# Designing a minibinder against bacterial phosphoglycerate mutase

The target is a bacterial phosphoglycerate mutase: MHLYCLRHGETTYNVAGLCNDDPGDPAFLTERGVQQAEAAAERLRAVTLERIFVSALPRTQQTAAIVNRYHDLPITVHAGLNDIRSGFNNRPVSDYFAATAHDPLHARVNGGESLLDHKRRVIHFLDWLRAQSLRHVLVIAHEETLRVFAAHARGLADPDHRRLSFANGEILEFDL

The starting binder is: MKRSALGSPEYVKALYKQIKQLKKNGQTDLAKNFKKMFKAALKQFKKYLKAYKDDDDDGDGDEKDLKELEDNLKDIE

Predicted structure:
Amino acid sequence: MHLYCLRHGETTYNVAGLCNDDPGDPAFLTERGVQQAEAAAERLRAVTLERIFVSALPRTQQTAAIVNRYHDLPITVHAGLNDIRSGFNNRPVSDYFAATAHDPLHARVNGGESLLDHKRRVIHFLDWLRAQSLRHVLVIAHEETLRVFAAHARGLADPDHRRLSFANGEILEFDL
Amino acid sequence: MKRSALGSPEYVKALYKQIKQLKKNGQTDLAKNFKKMFKAALKQFKKYLKAYKDDDDDGDGDEKDLKELEDNLKDIE
Repeated sequence: MHLYCLRHGETTYNVAGLCNDDPGDPAFLTERGVQQAEAAAERLRAVTLERIFVSALPRTQQTAAIVNRYHDLPITVHAGLNDIRSGFNNRPVSDYFAATAHDPLHARVNGGESLLDHKRRVIHFLDWLRAQSLRHVLVIAHEETLRVFAAHARGLADPDHRRLSFANGEILEFDL
Repeated sequence: MKRSALGSPEYVKALYKQIKQLKKNGQTDLAKNFKKMFKAALKQFKKYLKAYKDDDDDGDGDEKDLKELEDNLKDIE
């Protein structure tokens, strides 16, 4: 299976530096976020895709709607792709980092996920996806989700995957 | 001024196509999300038209697009 992984376009919460991990309290793409999704759509235009998977977060679905104008494929929601649940929805990302700094891999705050909880959920999604007998797939997700994909594909240890960075609208490719 | 990408007719039409496909597939919750996006995008397109109403050079295409998109809204309501 050849997998394309796209980070959703910029949202208002990205600009404001706020956590947004509750599907019931959505953030939507900015003007720049739409332009980033359009650029990704042009890069994927000539690619033959079979399926598009998104998270339950509307920003991934909005990005998918833009990309899918050239593919006209079913869009499937899979909760395994959801952003990490920080416990700090609608609060500064800096508050989340400060609250988890004592144990970045294992800390669970305000009913949120640890980094390792999130990794396990994403790896379970990858195992499920590998079993689907698909050849060319697009996944539209979040920076932390892409960190897990890239680290898994590259064989990186958990402390090292946190150093990876992916721009809004960036596309990764790898084989499963 | 240039038209907002968040309210371009192409983007609003793409949202409509997705809503139709999602309803056909029984994906009601996802269709509700796309419907919210469609309404917001249509509102942005209308703001653009109001801001440039006194310039007649592109009015026919934009009015045709507005009519189509309002019909699409009725279809998904």

Every structure and binding outcome here comes from a prediction model, so treat them as informed guesses, not measurements.

## The binder's helices and the target surface

What does Q18N/L30Q do to the starting design? It makes a poorer predicted binder, with no reliable placement on the target. The binder's Gln18, in helix 1, originally hydrogen-bonds to the target's Asn68, while Leu30, in helix 2, rests against the target's Gln61, Ile75 and Val77. Shortening one and making the other polar may weaken both contacts.

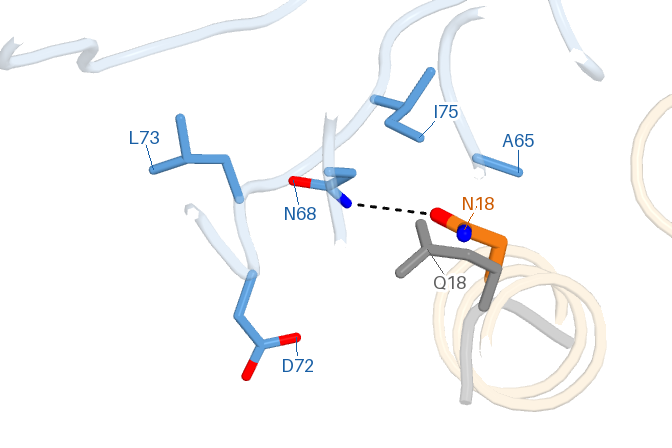
Q18N near the target's Ala65, Asn68 and Ile75, with the old side chain gray, the new one orange and target residues blue. Dashes in these pictures mark polar contacts in a single prediction; a bond that most other predictions lack is treated as absent in the text.

How about K2L/Q18K? Binding becomes far less likely, by the model, which cannot settle on a pose. The binder's Lys2 has no stable contact to lose, so suspicion falls on the longer, charged lysine replacing Gln18.

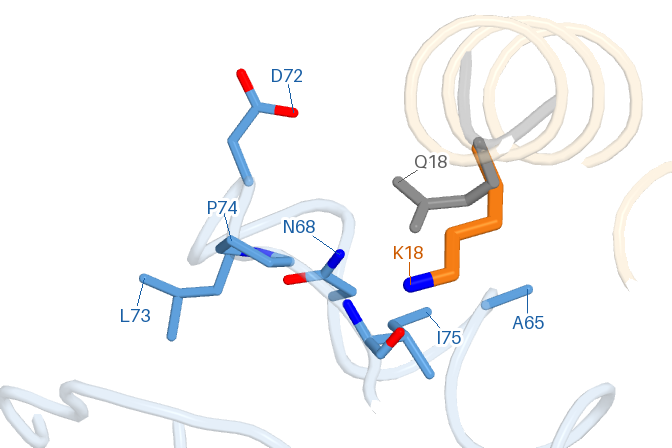
Q18K laid onto the earlier pose, near the target's Ala65, Asn68 and Asp72.

What happens with E10D/A40M? The pair is predicted to stabilize the complex greatly, and this becomes the working design. Binder position 10 stays out of contact, but Met40 in helix 2 reaches the target's Phe28, which alanine did not. The binder's Lys36 also meets that ring, and its Ala14 meets the target's Arg69, though its Tyr11 loses a hydrogen bond to Gln62. Covering an aromatic ring with flexible, nonpolar methionine plausibly drives the gain, but neither mutation is tested alone.

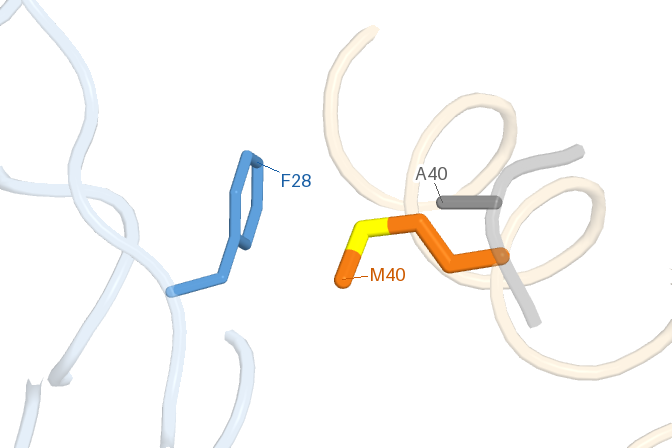
A40M beside the target's Phe28.

## Around the target's Gln61 and Ile75

Can the working design take F34M/D65N? The result is a much poorer predicted binder with no dependable pose. The binder's Asp65, in helix 3, has no steady target contact, whereas its Phe34 lies against the target's Gln61, Ala65 and Ile75. Methionine may not fill the ring's space in this arrangement.

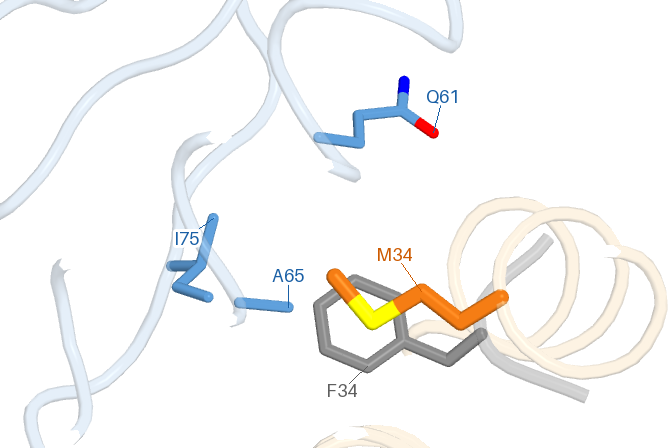
F34M with the target's Gln61, Ala65 and Ile75.

What about D29E/L30S in helix 2? These are predicted to destabilize the complex severely, leaving its geometry uncertain. The binder's Asp29 makes no lasting contact, so the likelier cost is removing Leu30's nonpolar cover from the target's Ile75 and Val77.

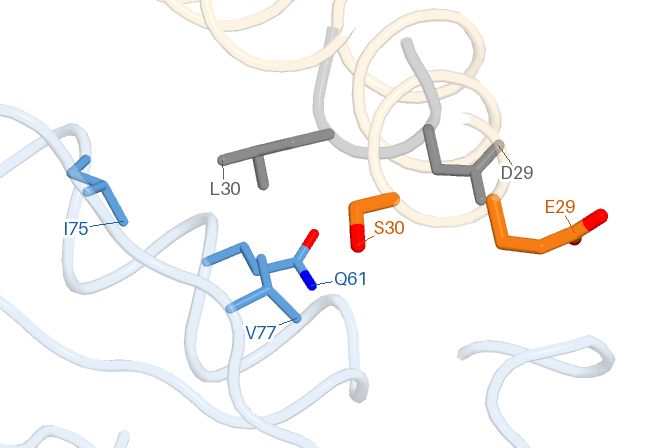
L30S and D29E, with the target's Gln61, Ile75 and Val77.

How does L30S/K36M/E70D fare? The model rates it far less likely to bind. The binder's Ser30 keeps only Val77 of leucine's partners. Met36 adds the target's Pro26 to its Phe28 contact, and Asp70 stays clear of the interface. Helix 1 also loses contacts with the target's Ile66 and Arg69, and the gains apparently do not compensate.

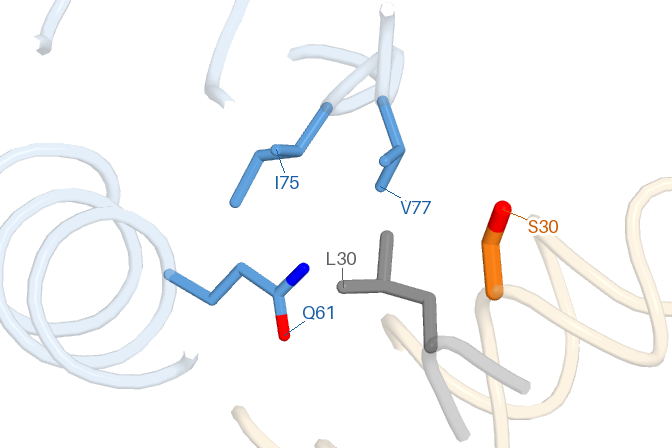
L30S facing the target's Gln61, Ile75 and Val77.

And K17N/F34M/M40L? This is a far poorer predicted binder, without a trustworthy pose. Asparagine cannot keep the binder's Lys17 salt bridge to the target's Asp72, the Phe34 ring is gone, and leucine has less reach toward the target's Phe28 than Met40. Any of these could matter.

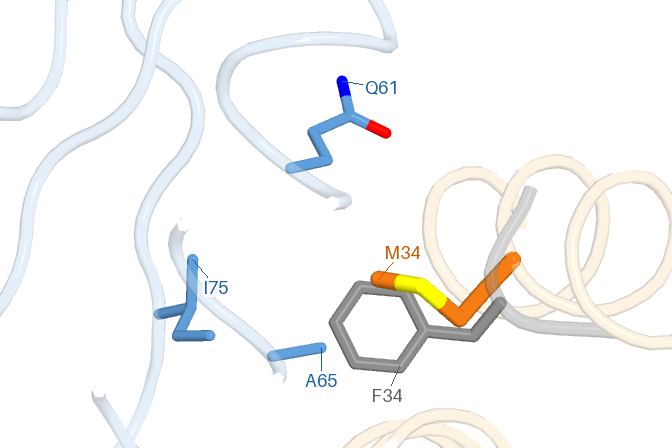
F34M near the target's Gln61, Ala65 and Ile75.

What comes of Q18L/M37A? The model predicts a strongly destabilized complex, with the binder shifted. Its Leu18 touches the target's Gln61 and Ala65 but cannot make glutamine's hydrogen bonds to Asn68 and the Ala65 backbone. Ala37 gives up Met37's hold on the target's Phe28, Gln61 and Gln62, seemingly with nothing to replace it.

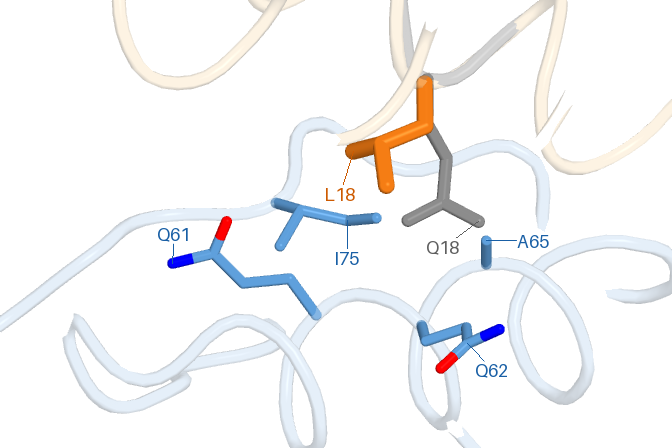
Q18L by the target's Gln61 and Ala65, with the old binder laid onto the new pose.

Does Q18L/Q27E/L30S change the picture? Predicted binding is about the same, so the working design stays. In a shifted pose, the binder's Leu18 again meets Gln61 and Ala65, Glu27 touches Val77 instead of bonding to the Ile75 backbone, and Ser30 hydrogen-bonds to Gln61. The binder's Tyr11 regains its bond to Gln62, while the Lys17 salt bridge disappears. Gains and losses appear to cancel.

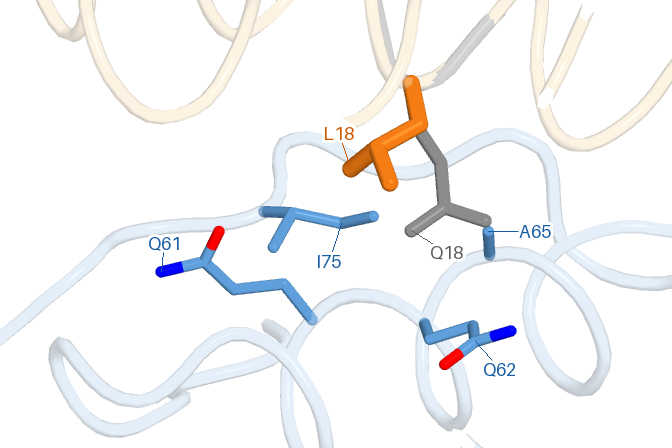
Q18L near the target's Gln61, Gln62 and Ala65, with the old binder overlaid on the new pose.

What if the mutations are D29E/F34M? Binding is much less likely, by the model, and no pose is convincing. With binder position 29 out of contact, losing Phe34's packing against the target's Ala65 and Ile75 is the more plausible cause.

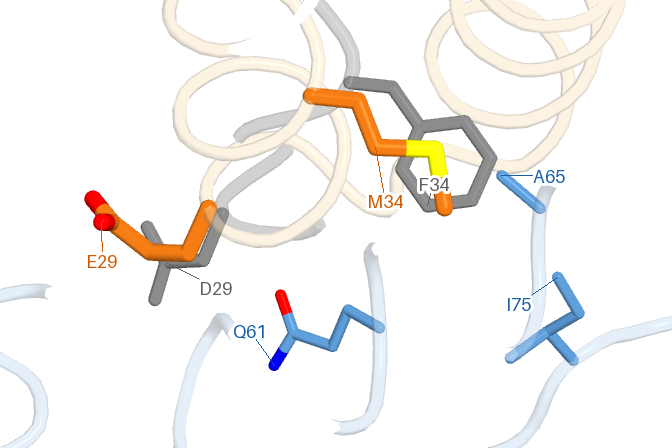
F34M and D29E, with the target's Gln61, Ala65 and Ile75.

What does L30S/F34M/M37A do? It gives a better predicted binder and becomes the working design, although each mutation has appeared in a much poorer variant. The pose shifts. The binder's Met34 now lies on the target's Pro58, Gln61 and Gln62, partly taking over from Met37, while Ala37 fits against Phe28 and Gln62. Ser30 hydrogen-bonds to Gln61, and the binder's Gln18 leaves Asn68 and picks up Ile75. Shrinking these neighboring side chains together may let helix 2 settle in a way the earlier combinations could not.

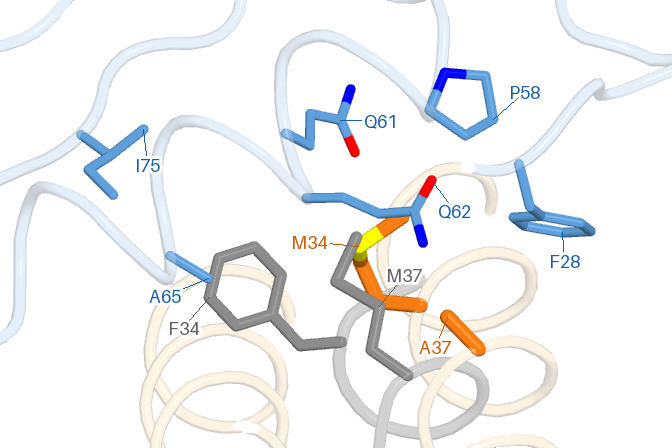
M37A and F34M among the target's Phe28, Pro58, Gln61 and Gln62.

## The N-terminal loop and helix 1

Is there room for A5R/A14E? The model predicts a badly destabilized complex and finds no reliable pose. The binder's Ala5 sits against the target's Val34 and bonds through its backbone to Glu31, while Ala14 touches the target's Ala65 and Arg69. Large, charged replacements probably crowd these spots, even with opposite charges nearby.

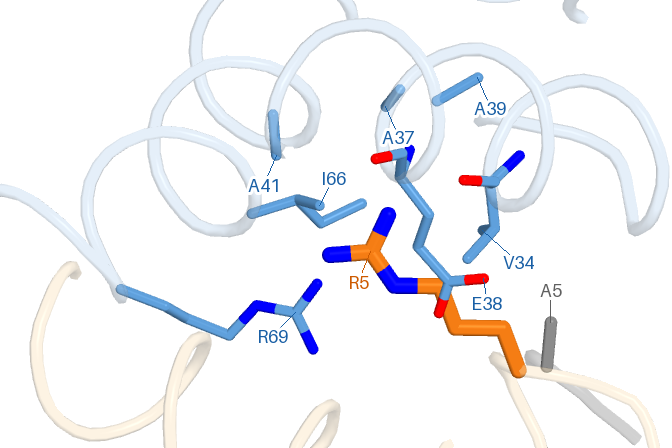
A5R laid onto the earlier pose, near the target's Val34, Glu38 and Arg69.

How does L6E/Q18L/N33S compare? It is about as likely to bind, by the model, and is not kept. The binder's Glu6 hydrogen-bonds to the target's Glu31 backbone, but brings like charges together and loses leucine's contact with Thr30. Ser33 keeps Pro58 while dropping asparagine's contacts with the target's Pro23 and Pro26. Leu18 preserves packing on Gln61, Ala65 and Ile75, and might offset those losses.

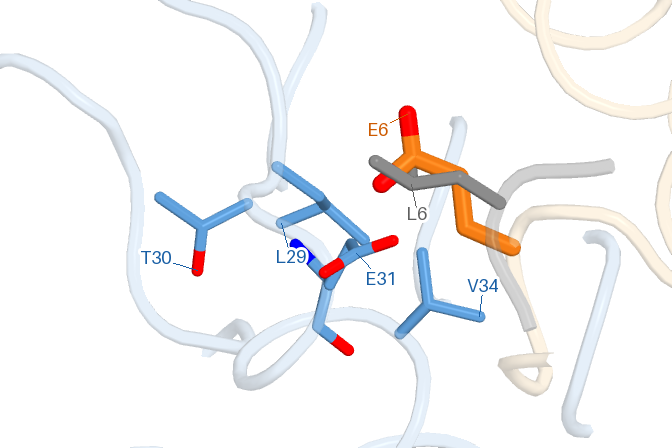
L6E beside the target's Thr30, Glu31 and Val34.

What about Q18L/L22F in helix 1? The pair is predicted to stabilize the complex and joins the working design. The binder's Leu18 gives up a hydrogen bond to the Gln61 backbone but keeps the same packing partners. Where Leu22 only grazed the target, Phe22 lies against Gln61, Ile75 and Val77. Its ring plausibly covers the nonpolar patch that Leu30 once occupied, though its share of the gain is not isolated.

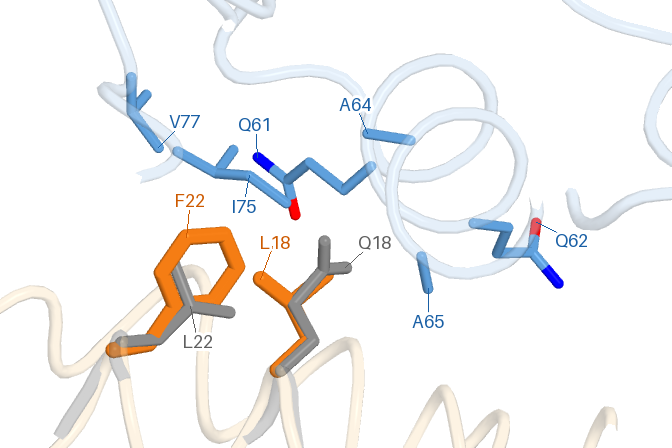
Q18L and L22F against the target's Gln61, Ala65, Ile75 and Val77.

## The rim near the target's Ile75 and Pro23

Does R3K/N25Q make a difference? Predicted binding hardly moves, and the working design stands. Binder position 3 remains out of contact. The longer Gln25 reaches the target's Ile75 backbone with a hydrogen bond that asparagine lacked, while the binder's Gln21 loses its contact with Pro74.

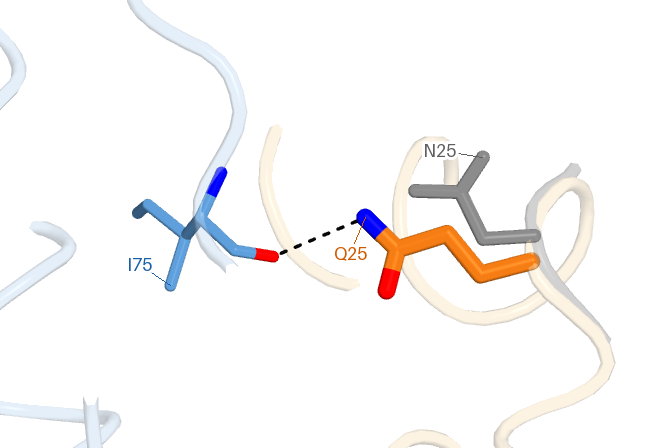
N25Q beside the target's Ile75.

And N25Q/D29E? This is an equally good predicted binder, or nearly so, and is not adopted. The binder's Gln25 makes the same bond and Glu29 newly touches the target's Pro23, yet neither brings a visible benefit.

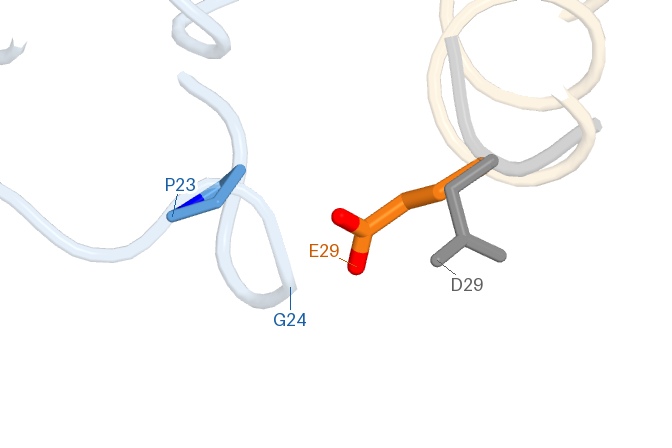
D29E near the target's Pro23 and Gly24.

What does N25Q/D65N offer? The predicted stability of the complex is essentially unchanged, so the working design stays. The binder's Asn65, like the aspartate, makes no steady contact. Gln25 again bonds to the Ile75 backbone, perhaps merely replacing a bond to water.

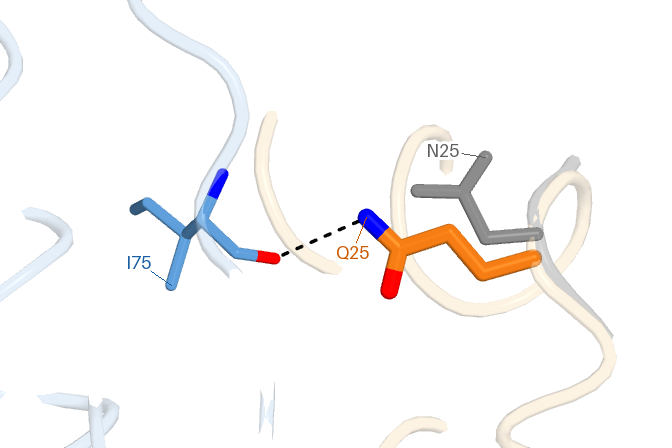
N25Q with the target's Ile75.

## What this target wants

The best design carries E10D/Q18L/L22F/L30S/F34M/M37A/A40M and is a far better predicted binder than the start, with a confidently modelled interface: MKRSALGSPDYVKALYKLIKQFKKNGQTDSAKNMKKAFKMALKQFKKYLKAYKDDDDDGDGDEKDLKELEDNLKDIE

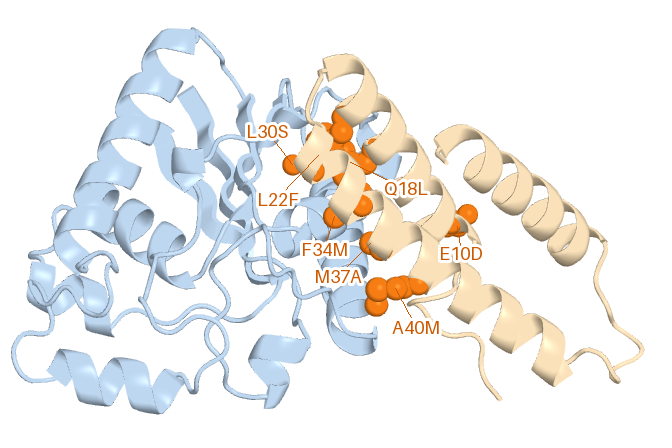
The final complex, with the target pale blue, the binder pale orange and side chains that differ from the start as orange spheres.

The predictions favor nonpolar cover on two target patches. Binder Leu18 and Phe22 span Ala65, Ile75 and Val77, while a long side chain such as Met40 lies on Phe28, joined by Lys36. Between them, the model favors small, polar Ser30 bonded to the target's Gln61, flexible Met34 over Pro58 and Gln62, and small Ala37. These work as a set: introduced piecemeal, they are usually strongly disfavored.

At the other end, the binder's Ser4, Ala5 and Leu6 hold the target's Glu31 and Val34, and Tyr11 bonds to Gln62. The predictions favor keeping binder positions 5 and 14 small, and avoiding large, charged residues there. Extra polar contacts at the rim, such as those from positions 25 and 29, bring no clear predicted gain.